Scientist: A proline in a loop of the target sits among four side chains of the starting nanobody. The target is the gliding motility lipoprotein GldH from Bacteroidota.

Target sequence: MAFILTSCDRNRVFDENKEIQNTVWNRHNIISFKVPVTDTLSINKIFVNIRHGGQYEKSNIYIFINIIDPSGNKLRDTVNCILADDKGKWYGSGLGDIFSCQILYKNNISFPHSGNYTFELEQAMRIDNLKNVEDVGIRVEKIK

Starting nanobody: EVQLVESGGGLVQAGGSLRLSCVASGITIETNTMAWYRQPPGNERDWVATINEESIKYADSVKGRFTVSRDNAKNTLYLQMNSLEPEDTATYYCWDFKNFIWGQGTLVTVSS

Predicted starting complex, target first:
């Protein structure tokens, strides 16, 4: 009998998360992901993954994203990850007091050539030690 | 909404020159990191050159022969290709690194 889990995420190109040690994200702690791309024809979405505790103190998290393509070309970008609505309700899902969010970063994109794309994430909240961040990550998925 | 449209390709004799254009619409490219890539027939897309606010970098195979520039008033990126060789035959694409988009390409054929 085939398990549902074996077929549930067929559009995944990459989906990895890294634990933030002691749930405190220091402003100098760069979290890096190496995304191997072999398919330059497909159209993709790129998400920033955030898992946070319920005691996280803001409704958003600004993140610097540094992207290094296979040729060493660099781009620096900023994403405002909205985690809660106007009333303070968390958008994320999960068990207990942990909330998992996928924040759309890029839509309808293709990669210009194959190779390793490095995504570096830094928190940009103007806070040296940002508390209650469990994990951060990158997801790349095909649209079709 | 956002588009890059390459043009200026064609058939040229070895030793000749072409200038390719990449016109952007729906975005302003004046400060974006932009690049040119090319795809030779039957091969993968290769990096040609990158321009950002401070510098321009070229692949070794095109240094001294190709020049990237931009005209911010026209929202256009250029690739001036001189001393063309048959090995430069490819479809040429421009790339906006910020928005992860490229155009449909323009074919350059260099005959001996």

Colleague: That is P112, numbering sequentially along each chain rather than by an antibody scheme. Binder residues Y37, R45, W95 and W102 lie against it, while the binder's CDR3 loop also reaches nearby strands. All structures and outcomes here are computed by a prediction model, and real binding may differ.

Scientist: What does N52D do in the binder's CDR2?

Colleague: Predicted affinity is about the same. Neither asparagine nor aspartate holds a steady contact with the target, so the added charge has no evident partner. The starting design remains the reference, the best so far, on which each step builds.

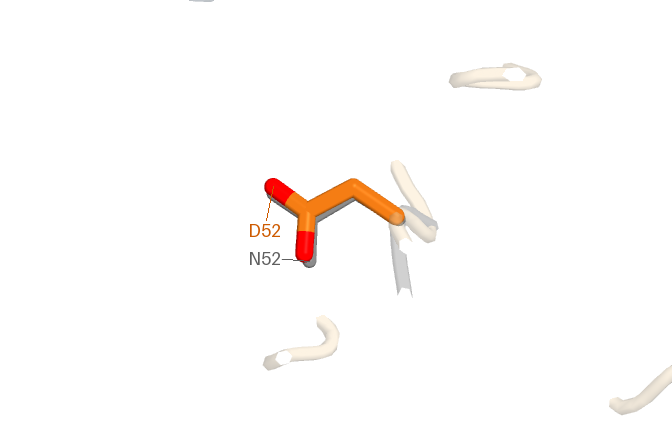
N52D is shown with no target residue close enough to draw; in close-ups the old side chain is gray, the new one orange and target residues blue. In every panel, a dashed line is a polar contact in that particular model; the text counts only contacts that most of the models share.

Scientist: What about F100Q, in CDR3?

Colleague: It is roughly level by the score. The phenylalanine rests on the target's hydrophobic I46, I67, I109 and F111. With glutamine, the nanobody docks differently and hydrogen-bonds to target N22, so the tie doesn't show that glutamine suits the original patch. The reference stays.

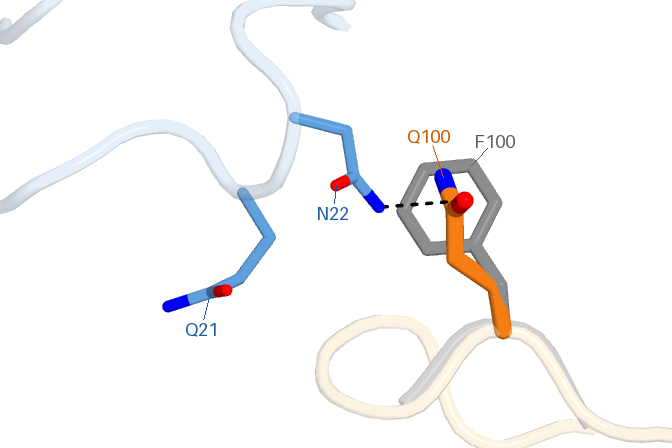
F100Q is shown near target Q21 and N22, with the old binder laid onto the new pose.

Scientist: And F100I at the same position?

Colleague: That is inferior by the score, and the model cannot place the binder with confidence. Isoleucine is hydrophobic too, but probably cannot cover the patch as a broad, flat ring does. F100 stays.

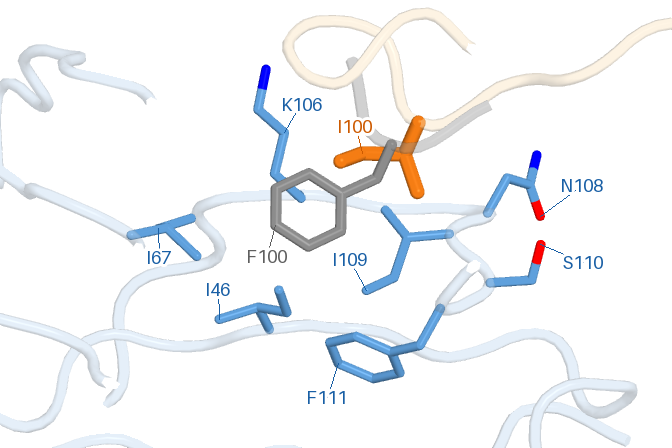
F100I is shown with target I46, I67, K106, I109, F111 and neighbors.

Scientist: How does F97V fare, also in CDR3?

Colleague: Predicted affinity is lower. F97 lies against target D69 and L75, whereas the valine variant has no reliable docking. A short, branched side chain may fail to reach them, and the mutation is dropped.

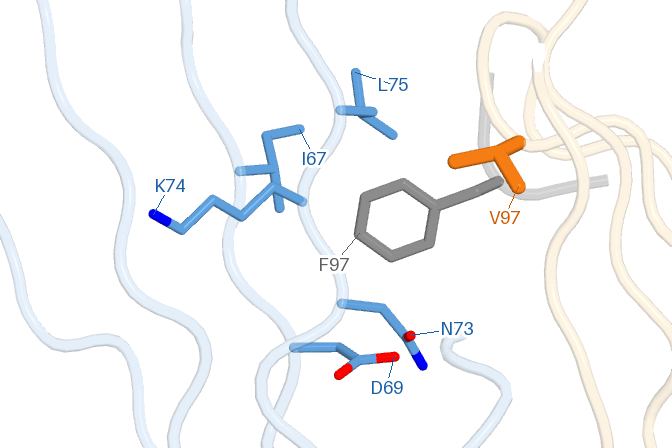
F97V is shown with target I67, D69, N73, K74 and L75.

Scientist: What happens with F100L?

Colleague: The variant is inferior to the reference by the score. As with isoleucine, the ring's hydrophobic contacts give way to an uncertain pose. This suggests that hydrophobicity alone is not enough in that patch, so phenylalanine remains.

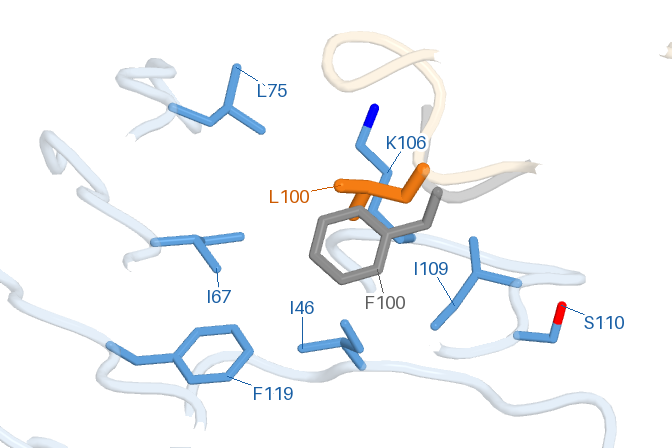
F100L is shown with target I46, I67, L75, I109 and neighbors.

Scientist: And F97M?

Colleague: Predicted affinity is higher, making this the new reference. Where phenylalanine meets target D69 and L75, methionine lies along I67, N73, K74 and L75. Its long, flexible chain plausibly follows these strands more closely than a rigid ring. The gain comes even though binder Y37 loses its hydrogen bond to target D69.

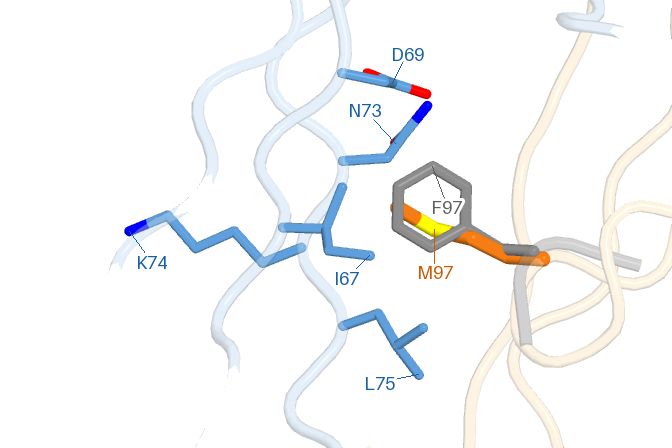
F97M is shown with target I67, D69, N73, K74 and L75.

Scientist: What does K98V do next door?

Colleague: It is inferior by the score. In the reference, binder K98 rests against target L75 and D77, and its backbone hydrogen-bonds to target K106. Valine keeps only the backbone bond. Lysine's reach probably matters, perhaps along with its positive charge near D77, and it stays.

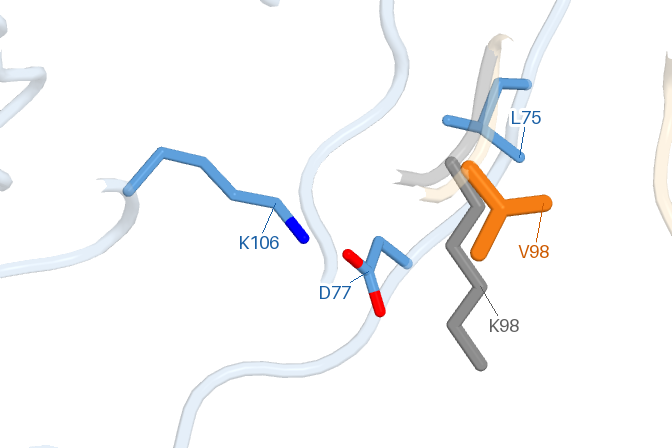
K98V is shown with target L75, D77 and K106.

Scientist: How does F100I fare with M97 in place?

Colleague: Predicted affinity is much lower. The ring now touches target I67, K106, I109 and F111, and isoleucine again leaves the docking in doubt. Methionine nearby apparently cannot make up for the missing ring, so the reference holds.

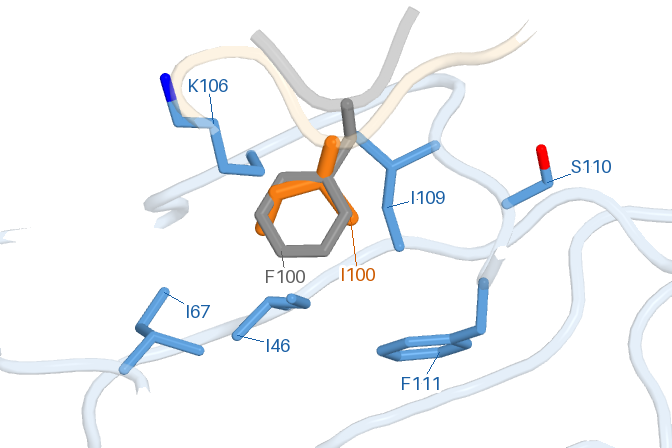
F100I is shown in the M97 design with target I67, K106, I109, F111 and neighbors.

Scientist: What about M97L?

Colleague: Leucine is inferior by the score. Methionine's contacts with target I67, N73, K74 and L75 give way to an unreliable pose. The two are similar in size, so shape is the likelier cause: leucine is branched and reaches less far. M97 stays.

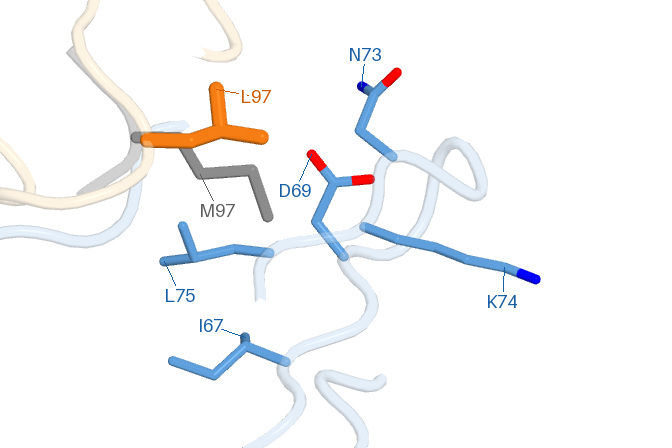
M97L is shown with target I67, D69, N73, K74 and L75.

Scientist: In CDR2, what does T50L do?

Colleague: It lowers predicted affinity and is set aside. Binder T50 both touches and hydrogen-bonds to target N73, while the leucine variant finds no convincing placement. Leucine lacks the hydroxyl and is bulkier, and either difference could be responsible.

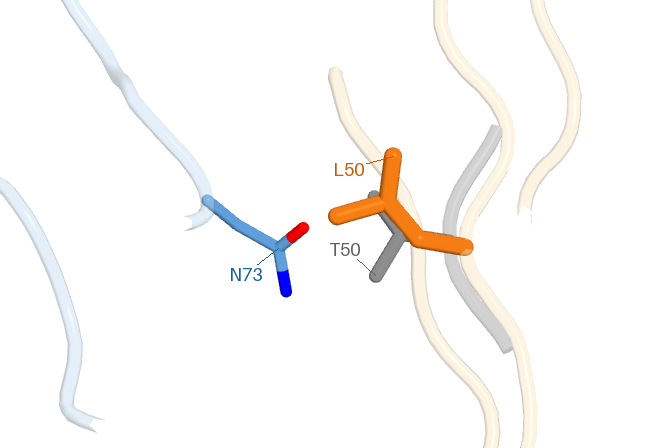
T50L is shown with target N73.

Scientist: And K57R, in the same loop?

Colleague: That is far superior by the score and becomes the reference. Lysine hydrogen-bonds to target N73 and the backbone of G72. Arginine keeps a bond to N73, rests on G72 and bonds to the backbone of S71. The charge is unchanged, so its broad guanidinium group, with more hydrogen-bond donors, probably fits this turn better. Elsewhere, binder R45 gives up a bond to the backbone of target T40.

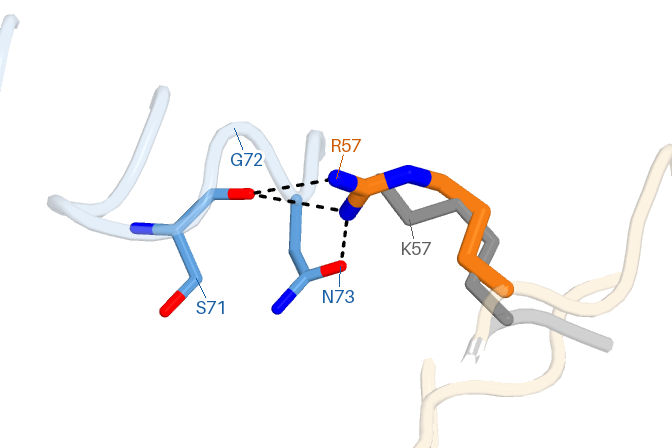
K57R is shown with target S71, G72 and N73.

Scientist: What follows from R57N?

Colleague: Predicted affinity is far lower. Arginine's contacts with target S71, G72 and N73 vanish, with nothing steady in their place, and binder T33 loses its hydrogen bond to the backbone of target K74. Asparagine can donate hydrogen bonds but is probably too short here. R57 remains.

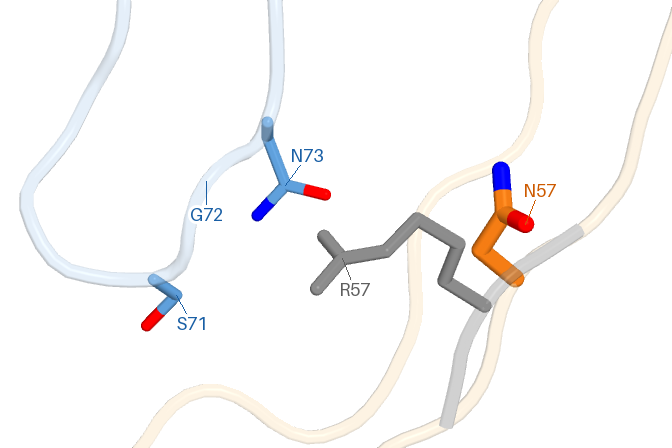
R57N is shown with target S71, G72 and N73.

Scientist: How about M97G?

Colleague: By the score it is far inferior. Methionine by now touches target I67, D69, N73, K74 and L75, and without it no dependable pose emerges. Glycine offers no side chain to cover that surface and may also loosen the loop. The reference is unchanged.

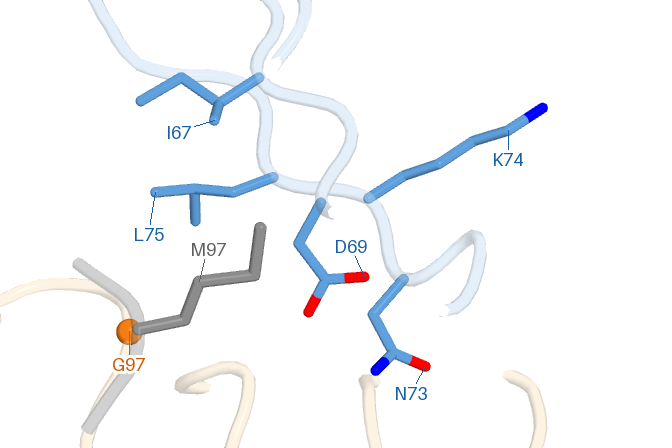
M97G is shown with target I67, D69, N73, K74 and L75, the variant laid onto the earlier design's pose.

Scientist: In CDR1, what does T33V do?

Colleague: Predicted affinity is higher, and the mutation joins the reference. Threonine hydrogen-bonds to the backbone of target K74, whereas valine sits against L75. The shapes are nearly the same, with a methyl replacing a hydroxyl, so hydrophobic contact seems worth more here than that bond.

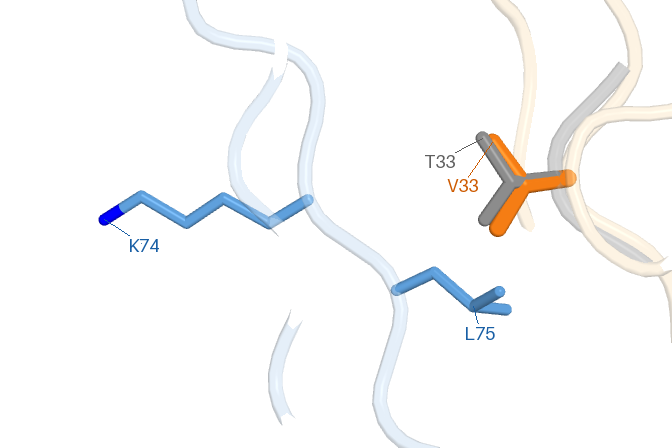
T33V is shown with target K74 and L75.

Scientist: What about N99D, in CDR3?

Colleague: It is about even by the score. Asparagine only grazes target K106 and I109, while aspartate forms a salt bridge with K106. The new contact doesn't explain the tie, though the cost of shedding water can offset such pairs. N99 stays.

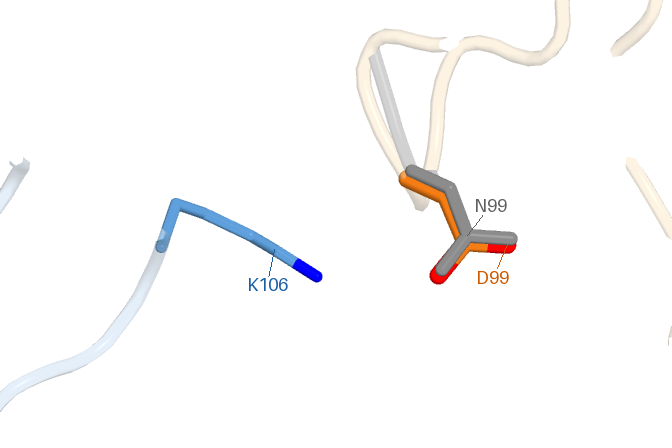
N99D is shown with target K106.

Scientist: And E30R, in CDR1?

Colleague: Predicted affinity is essentially unchanged. Neither side chain keeps a lasting contact with the target, which may be why reversing the charge matters so little. It is not carried forward.

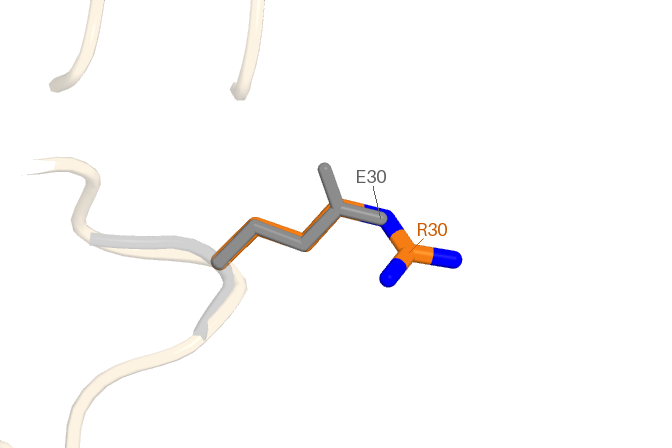
E30R is shown with no target residue close enough to draw.

Scientist: Which design comes out best overall?

Colleague: The one carrying T33V+K57R+F97M. Its predicted affinity is far higher than the starting design's, and the model is confident of its interface.

Final nanobody: EVQLVESGGGLVQAGGSLRLSCVASGITIETNVMAWYRQPPGNERDWVATINEESIRYADSVKGRFTVSRDNAKNTLYLQMNSLEPEDTATYYCWDMKNFIWGQGTLVTVSS

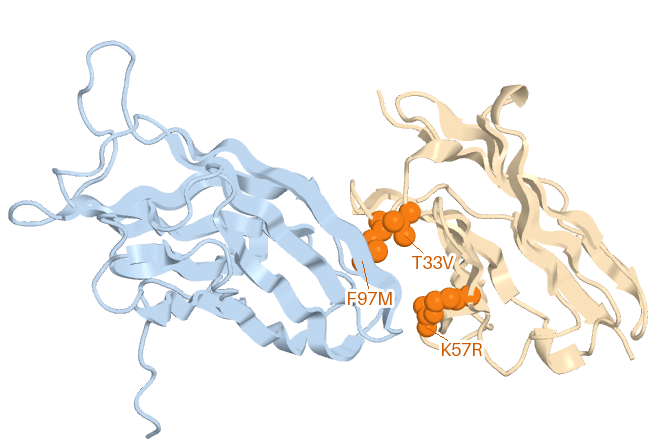
The final complex is shown with the target pale blue, the binder pale orange and the side chains that differ from the start as orange spheres.

Scientist: So what does this target want from a binder?

Colleague: The predictions favor close hydrophobic contact on its strands. That means a long, flexible methionine at binder position 97 along I67 and L75, a valine at 33 against L75, and a phenylalanine at 100 over I67, I109 and F111. Lysine at 98 adds reach toward L75 and D77.

Around target S71 to N73, they favor hydrogen bonding, from a long arginine at 57 and a small threonine at 50. The binder's Y37, R45, W95 and W102 still meet target P112, with W47 on S71 and N73 and E44 bonding to S114, though no step tests them.

They weigh against valine, leucine or glycine at 97, isoleucine or leucine at 100, leucine at 50, and shortening 57 or 98. The charge changes at 30, 52 and 99 bring no predicted gain, even where a salt bridge forms.